A nanobody against a DUF35 domain-containing protein: substitutions at the modelled interface

The target is a DUF35 domain-containing protein from Thermoproteaceae; the sequence shown may be a single domain of it. The binder is a nanobody, and both chains are numbered sequentially from their first residue, not by an antibody scheme.

Target sequence: MRRVKYFPEVMEIEAYVYTAGPVGTKWLEALESGRLTAAYCPKCGRLYMPPKMYCPHDFQEVTELREVAPLGVVETYTVIHRDFYGEPLKEPRVLAFIKFPGVEGGLIHYVKTDRPRVGMKVRPRWRADRRGLVTDIEYFEEA

Starting nanobody: QVQLVESGGGLVQPGRSLRLSCAASGYDLSLYNVAWYRQAPGKQRELVASISFDGKKNYADSVKGRFTISRDNGKNTVYLQMNSLKPEDTAVYYCNVYDPEYWGQGTQVTVSS

In silico complex, binder last:
């Protein structure tokens, strides 16, 4: 098996939408509007990103979103030197797990930086031509 | 280093008001969803009110119209204004944030004639 074709970068993002149901659709619509949100549990007040249909702590159905501060922190990252097919990239890409204040979970996304580091503060750079996709954030950049 | 400190509790008669404060040190509350919980003796801790990053407020049905949550980002403090207090409001009140999870030590509110 020469390539990881079962879990392409775009496919992982789209597959998550199918598992998140109606609240996932609202979340993508918020992204299309340039708003970063998290699913809100009305029973315990917890916030989840990506959105969840049920609160894992109290099993309450989750149907509401709340805006979150668009100031993320890189929790972990990797530097990608090869594309999905194993060919060398012309420039390495930084893929990070980004945490947001008060949010359980986070977002896996690219960070445009030549100095990636744990604890780095980042902000989203939005595409102008948004389509209701996680890639409506083109990349995160140092804040 | 990082602390949440509740204050403003006390013993009051029914129908009176109290204002609880939740002051933070070591981090910036303005970025967080901040919540007030309460726990009466023998009962489970319950969410009372929350205020999100963008200022949206949420209340338990039992306190709606009587309690008001608010935030003063300049003082790094969140408040719970409790009006028309009832004996059923007697509890220890806690403020909290999640992720990372921090709780204050609690402040006792007793409503008794």
């Amino acid at each position: 098996m020469r390539r990881v074709k079962y879990f392409p970068e775009v496919m992982e993002i789209e597959a998550y939408v199918y598992t998140a149901g109606p609240v996932g659709t609202k979340w993508l619509e918020a992204l299309e509007s340039g708003r970063l949100t998290a699913a809100y549990c009305p029973k315990c007040g917890r916030l989840y990103m990506p959105p969840k249909m049920y609160c894992p702590h109290d099993f309450q159905e989750v149907t509401e979103l709340r805006e979150v501060a668009p100031l993320g922190v890189v929790e972990t990252y990797t530097v990608i030197h090869r594309d999905f097919y194993g060919e060398p990239l012309k420039e390495p890409r930084v893929l990070a797990f980004i945490k947001f204040p008060g949010v359980e979970g986070g977002l896996i996304h690219y960070v445009k930086t030549d100095r990636p580091r744990v604890g780095m503060k980042v902000r989203p750079r939005w595409r102008a031509d948004r389509r209701g996709l996680v890639t409506d954030i083109e990349y995160f950049e140092e804040a | 280093q990082v602390q949440l400190v509740e204050s403003g509790g006390g013993l009051v008669q029914p129908g009176r008001s109290l204002r609880l404060s939740c002051a933070a040190s070591g981090y910036d509350l303005s970025l967080y969803n901040v919540a007030w919980y309460r726990q009466a003796p023998g009962k489970q801790r319950e969410l009372v009110a929350s205020i999100s990053f963008d200022g949206k407020k949420n209340y338990a049905d039992s306190v709606k119209g009587r309690f008001t949550i608010s935030r003063d980002n300049g003082k790094n403090t969140v408040y719970l204004q409790m009006n028309s207090l009832k004996p059923e409001d007697t509890a220890v009140y806690y403020c909290n944030v999640y992720d990372p999870e921090y709780w204050g030590q609690g402040t006792q509110v007793t409503v008794s004639s």

Every structure and every outcome below is a structure prediction model's view of the interface, not a laboratory measurement.

The first variant carries p.Asp54Val, in CDR2. It is predicted to destabilize the complex severely, so the starting design remains the current lead. Asp54 lies against target Glu67, an uncomfortable pairing of two negative charges, yet with valine the model finds no placement it trusts. Removing the repulsion might have been expected to help, and the contacts do not explain why it doesn't.

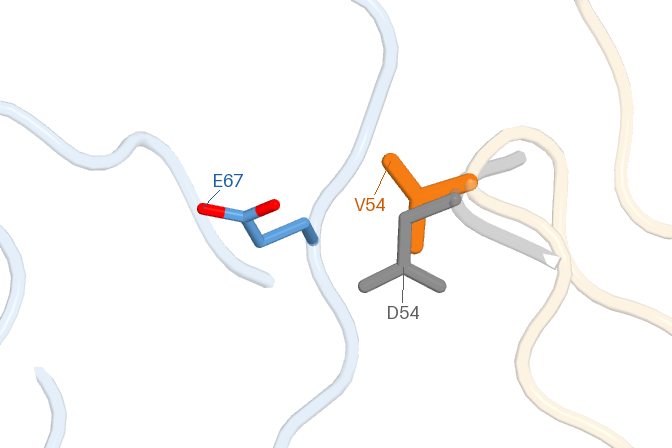
Close-up of p.Asp54Val beside target Glu67, with the old side chain gray, the new one orange and the target blue, the variant being laid onto the earlier design's pose. Each close-up shows one of several predicted models, with close polar atoms joined by dashes; the discussion ignores those that don't recur across predictions.

The next variant carries p.Asp99Gly, in CDR3. By the score it is far inferior, and the current lead is unchanged. The binder's Asp99 forms a salt bridge with target Lys99, hydrogen-bonds to the backbone of target Glu104, and shares a backbone-to-backbone hydrogen bond with target Gly102. Glycine has no side chain to replace the first two, which may be why the predicted pose loses its certainty.

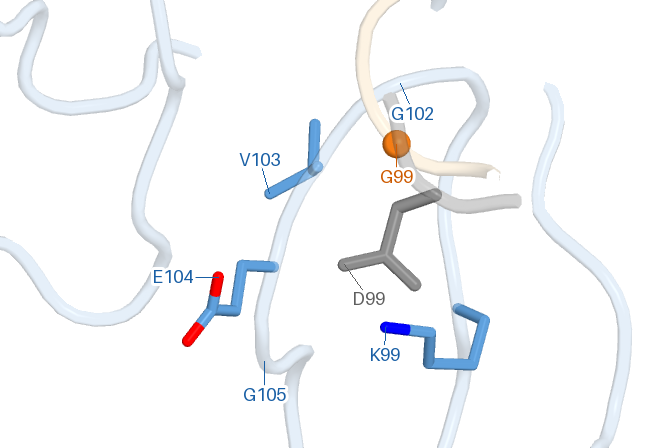
Close-up of p.Asp99Gly near target Lys99, Gly102, Val103, Glu104 and Gly105, laid onto the earlier design's pose.

Two neighbouring CDR2 substitutions follow together, p.Ser52Asp/p.Phe53Tyr. The variant comes out far behind in the prediction and is set aside. In the current lead, Ser52 rests on target Arg66, while Phe53 covers target Glu67, Val68, Ala69 and Pro70. The model gives no trustworthy pose for the pair, and nothing here shows which substitution is responsible.

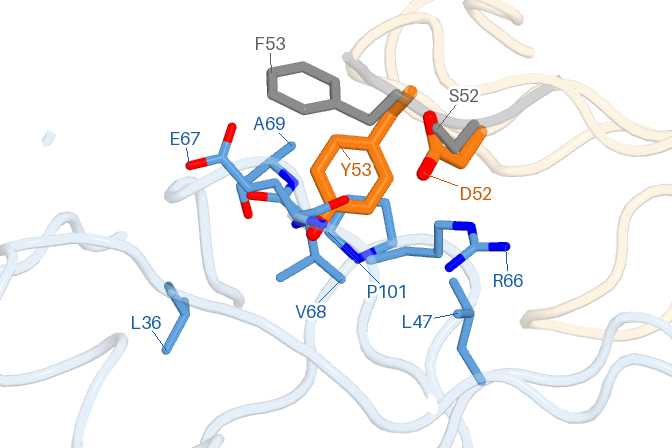
Close-up of p.Ser52Asp/p.Phe53Tyr among target residues including Arg66, Glu67, Val68 and Ala69, laid onto the earlier design's pose.

The next variant joins CDR1 to CDR3 with p.Asn33Leu/p.Tyr98Pro. It comes out ahead in the prediction and becomes the current lead. Asn33 had hydrogen-bonded to the backbone of target Gly45 and touched target Leu47; Leu33 now lies against target Tyr40 and Arg66. Tyr98 had covered target Arg46, whereas Pro98 meets target Leu47. A plausible reason is better nonpolar packing, though the two substitutions cannot be credited separately.

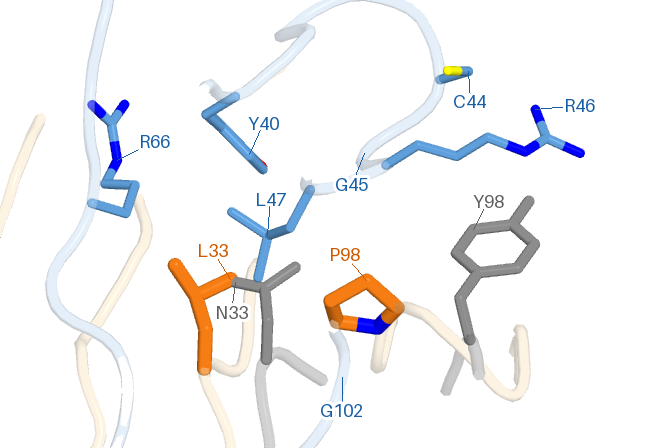
Close-up of p.Asn33Leu/p.Tyr98Pro with target residues including Tyr40, Gly45, Arg46, Leu47 and Arg66.

On that background comes p.Asp54Thr/p.Lys56Arg, both in CDR2. The variant is far inferior by the score, and the current lead stands. Asp54 still lies against target Glu67; Lys56 now forms a salt bridge with that same glutamate, with target Arg35 close by. Arginine keeps the positive charge of lysine, but with no dependable pose the failure cannot be assigned to either position.

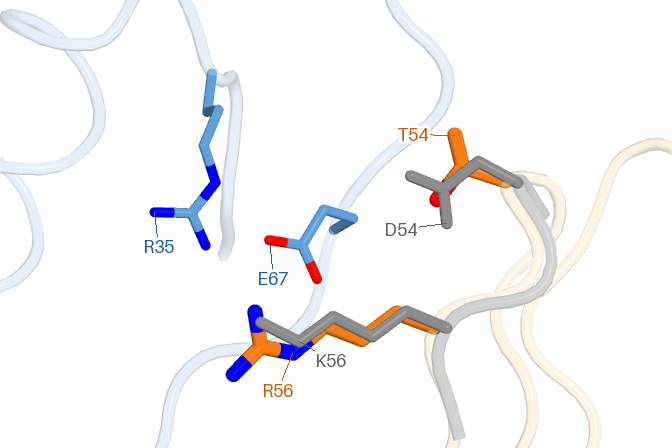
Close-up of p.Asp54Thr/p.Lys56Arg beside target Arg35 and Glu67, laid onto the earlier design's pose.

The substitution p.Asn58Asp, at the end of CDR2, is tried next. It is predicted to stabilize the complex, and the current lead now includes it. Asn58 only rested on target Arg66; Asp58 forms a salt bridge with it and also touches target Tyr40. The opposite charges probably account for the gain, even with target Glu64 uncomfortably near.

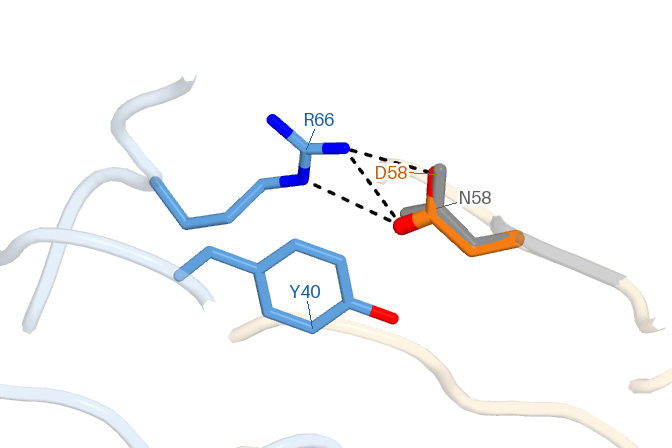
Close-up of p.Asn58Asp with target Tyr40 and Arg66, the old binder being laid onto the new pose.

With Asp58 in place, p.Ser52Asp is tested alone. This variant falls far behind in the prediction and is not carried forward. Ser52 merely touches target Arg66, whereas Asp52 gains a salt bridge with it, so the listed contacts look better, not worse. One possible reason is that Arg66 is already paired with Asp58, leaving a second acid to add negative charge for little return.

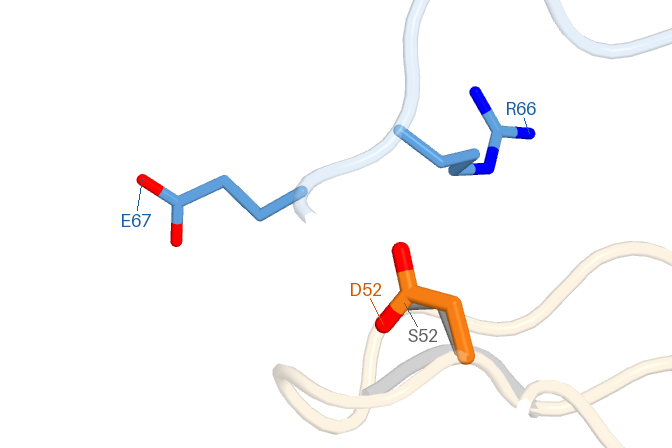
Close-up of p.Ser52Asp with target Arg66 and Glu67.

The following variant pairs CDR2 with CDR3 as p.Phe53Tyr/p.Asp99Asn. It scores about level with the current lead, which is kept. Tyr53 covers the same target residues as Phe53. Asn99 retains the backbone hydrogen bond with target Gly102 but gives up the salt bridge with target Lys99, along with the nearby like charge of target Glu104. Losing an attraction and a repulsion together may roughly balance.

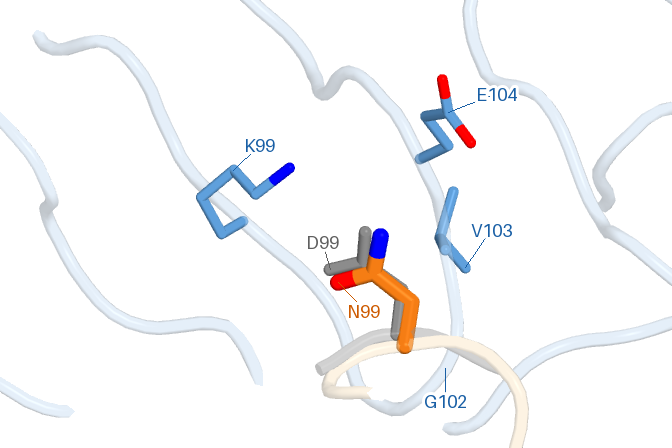
Close-up of p.Asp99Asn, from the variant p.Phe53Tyr/p.Asp99Asn, with target Lys99, Gly102, Val103 and Glu104.

Position 33 in CDR1 returns with p.Leu33Asp. The prediction places it far behind, and the current lead keeps its leucine. Leu33 lies against target Tyr40 and Leu47; with aspartate, no pose is modelled with confidence. A charged side chain is poorly suited to the nonpolar surface of Leu47, which is a likely reason.

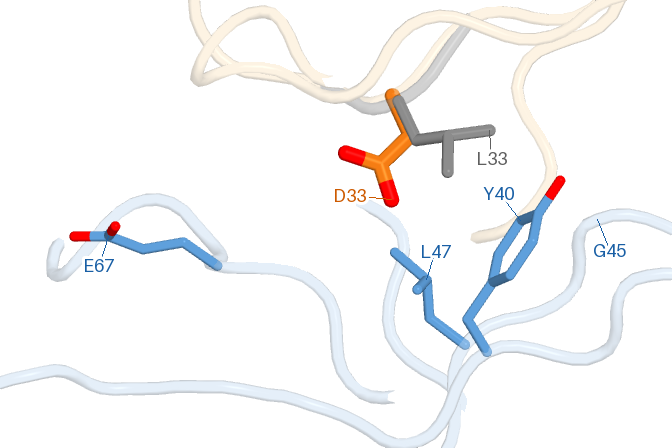
Close-up of p.Leu33Asp near target Tyr40, Gly45, Leu47 and Glu67, laid onto the earlier design's pose.

The substitution p.Asp54Val is now made in the improved background. Again it is far inferior by the score, and Asp54 stays. This time the valine is seen to keep its contact with target Glu67 and sheds the like charge, yet the variant still fails. The contacts offer no explanation.

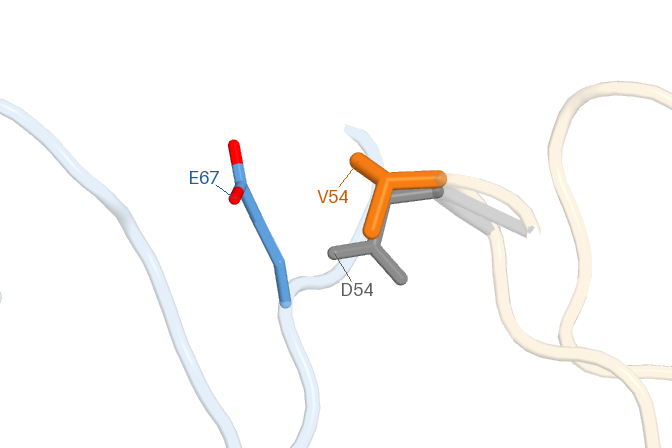
Close-up of p.Asp54Val with target Glu67.

Two CDR2 positions change in p.Phe53Trp/p.Asp58Val. The variant is neither superior nor inferior to any real degree, and the current lead remains. Trp53 covers everything Phe53 did, from target Glu67 to Pro70, and adds a hydrogen bond to the backbone of Val68. Val58 touches target Arg66 but loses the salt bridge. The gain at 53 may offset the loss at 58, though the pair cannot be separated.

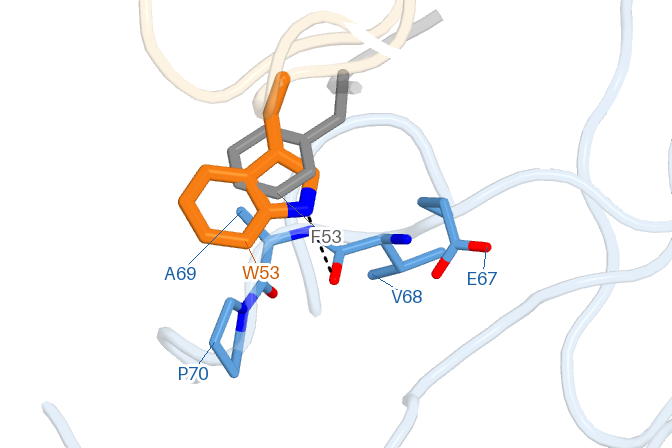
Close-up of p.Phe53Trp, from the variant p.Phe53Trp/p.Asp58Val, with target Glu67, Val68, Ala69 and Pro70.

CDR1 and CDR3 change together in p.Tyr32Asn/p.Asp99Gly. This variant is predicted to destabilize the complex strongly, and it is dropped. Tyr32 lies against target Pro101 and Gly102, next to the stretch that Asp99 engages. Asparagine lacks the aromatic ring and glycine lacks the charge; the model commits to no pose, so the pair alone cannot show which loss matters.

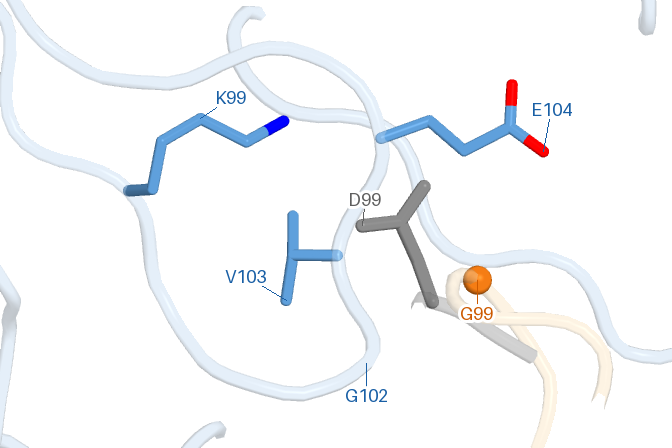
Close-up of p.Asp99Gly, from the variant p.Tyr32Asn/p.Asp99Gly, with target Lys99, Gly102, Val103 and Glu104.

Next, p.Asp99Gly is made by itself, with Tyr32 intact. It comes out ahead in the prediction and becomes the current lead. Gly99 makes only slight contact with target Arg46 and Glu104, and the salt bridge with target Lys99 is gone, but Pro98 now settles against target Gly45 and Leu47. Glycine's small size may allow this. The same substitution failed beside the original Tyr98, so its value depends on context, and the previous variant's failure now points to the loss of Tyr32.

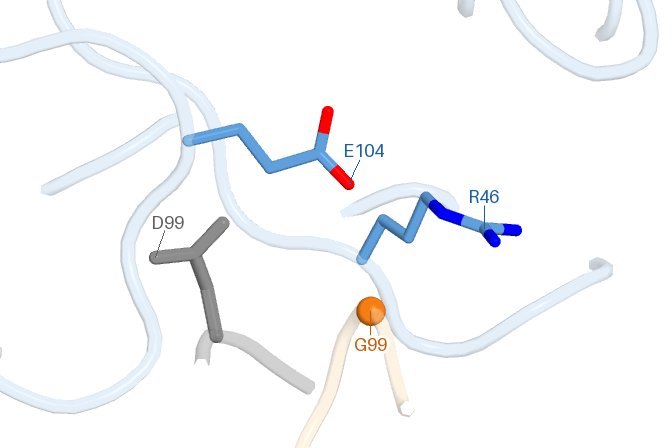
Close-up of p.Asp99Gly near target Arg46 and Glu104, the old binder being laid onto the new pose.

The single substitution p.Phe53Tyr follows in CDR2. It makes practically no difference to the score, and the current lead keeps Phe53. Tyrosine covers target Glu67, Val68, Ala69 and Pro70 just as phenylalanine does. Both are aromatic and similar in size, which fits the even result.

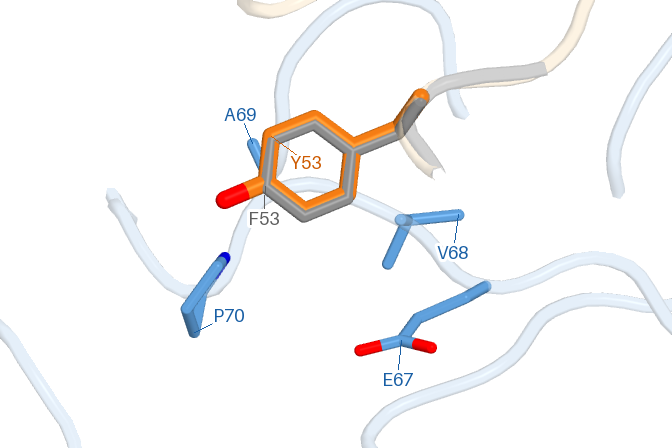
Close-up of p.Phe53Tyr with target Glu67, Val68, Ala69 and Pro70.

The next variant combines CDR1 and CDR2 in p.Tyr32Phe/p.Asp58Trp. It falls far behind in the prediction and is discarded. Phe32 retains contact with target Pro101 and Gly102, but Trp58 finds no lasting contact where Asp58 had bridged to target Arg66. The whole pose shifts, and Tyr37 loses its hydrogen bond to the backbone of target Cys44. Tryptophan's bulk is a plausible cause, though the two substitutions were not separated.

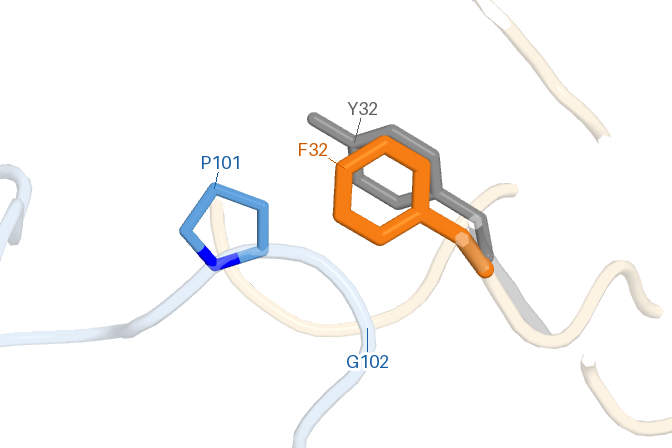
Close-up of p.Tyr32Phe, from the variant p.Tyr32Phe/p.Asp58Trp, with target Pro101 and Gly102, the old binder being laid onto the new pose.

With Gly99 now present, p.Asp54Val is examined once more. By the score it is far inferior, and the current lead does not change. Asp54 again sits against target Glu67 despite the like charge, and the valine version has no reliable pose. The contacts leave this unexplained too.

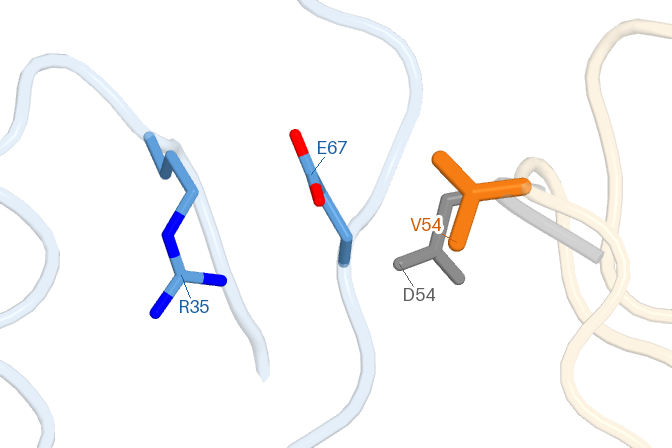
Close-up of p.Asp54Val with target Arg35 and Glu67.

Last comes p.Ser52Asp, also in the Gly99 background. It is inferior by the score, plainly though not drastically, and Ser52 is kept. Asp52 touches target Arg66 without forming a salt bridge, while Asp58 loses its own bridge to that arginine and hydrogen-bonds to target Tyr40 instead. The added acid may disturb the existing charge pairing.

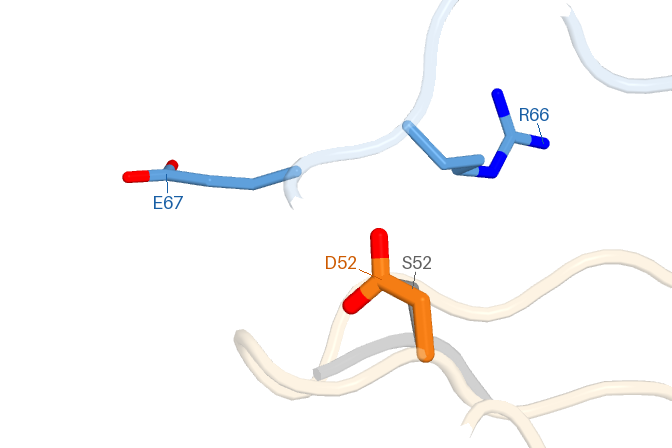
Close-up of p.Ser52Asp with target Arg66 and Glu67.

The best design overall is therefore the one carrying p.Asn33Leu/p.Tyr98Pro/p.Asn58Asp/p.Asp99Gly, which is far superior to the starting nanobody by the score.

Final nanobody: QVQLVESGGGLVQPGRSLRLSCAASGYDLSLYLVAWYRQAPGKQRELVASISFDGKKDYADSVKGRFTISRDNGKNTVYLQMNSLKPEDTAVYYCNVPGPEYWGQGTQVTVSS

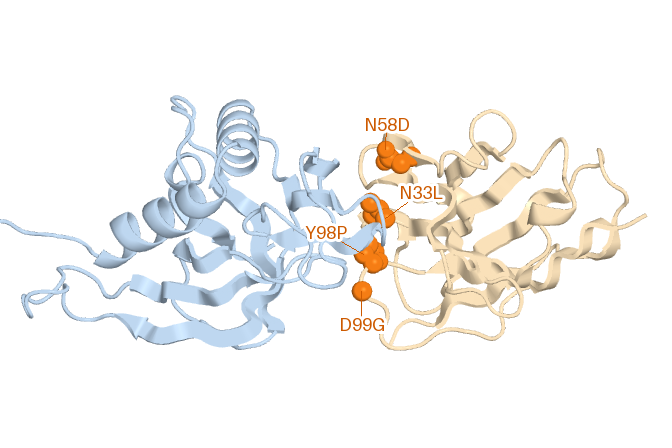
The whole final complex, with the target pale blue, the binder pale orange, and the side chains that differ from the start shown as orange spheres.

For this target, the predictions favor a binder whose CDR2 lies along target Arg66 to Pro70, flanked by CDR1 and CDR3. Position 53 wants an aromatic side chain: phenylalanine and tyrosine serve equally, and tryptophan appears tolerated. Position 58 favors aspartate, paired with target Arg66, over asparagine; valine held level only alongside Trp53, and tryptophan is best avoided, with some doubt because it was tested in a pair. Position 52 favors a small serine over another acid. Asp54 should stay, although its contacts do not say why. Position 33 suits leucine, facing target Tyr40 and Leu47, and not aspartate. Tyr32 appears worth keeping against target Pro101 and Gly102. In CDR3, proline at 98 and glycine at 99 work in the final background, but proline was never tested apart from Leu33, and glycine failed in the starting design. The broader lesson is to match charge and shape together, and to retest a substitution when its neighbours change.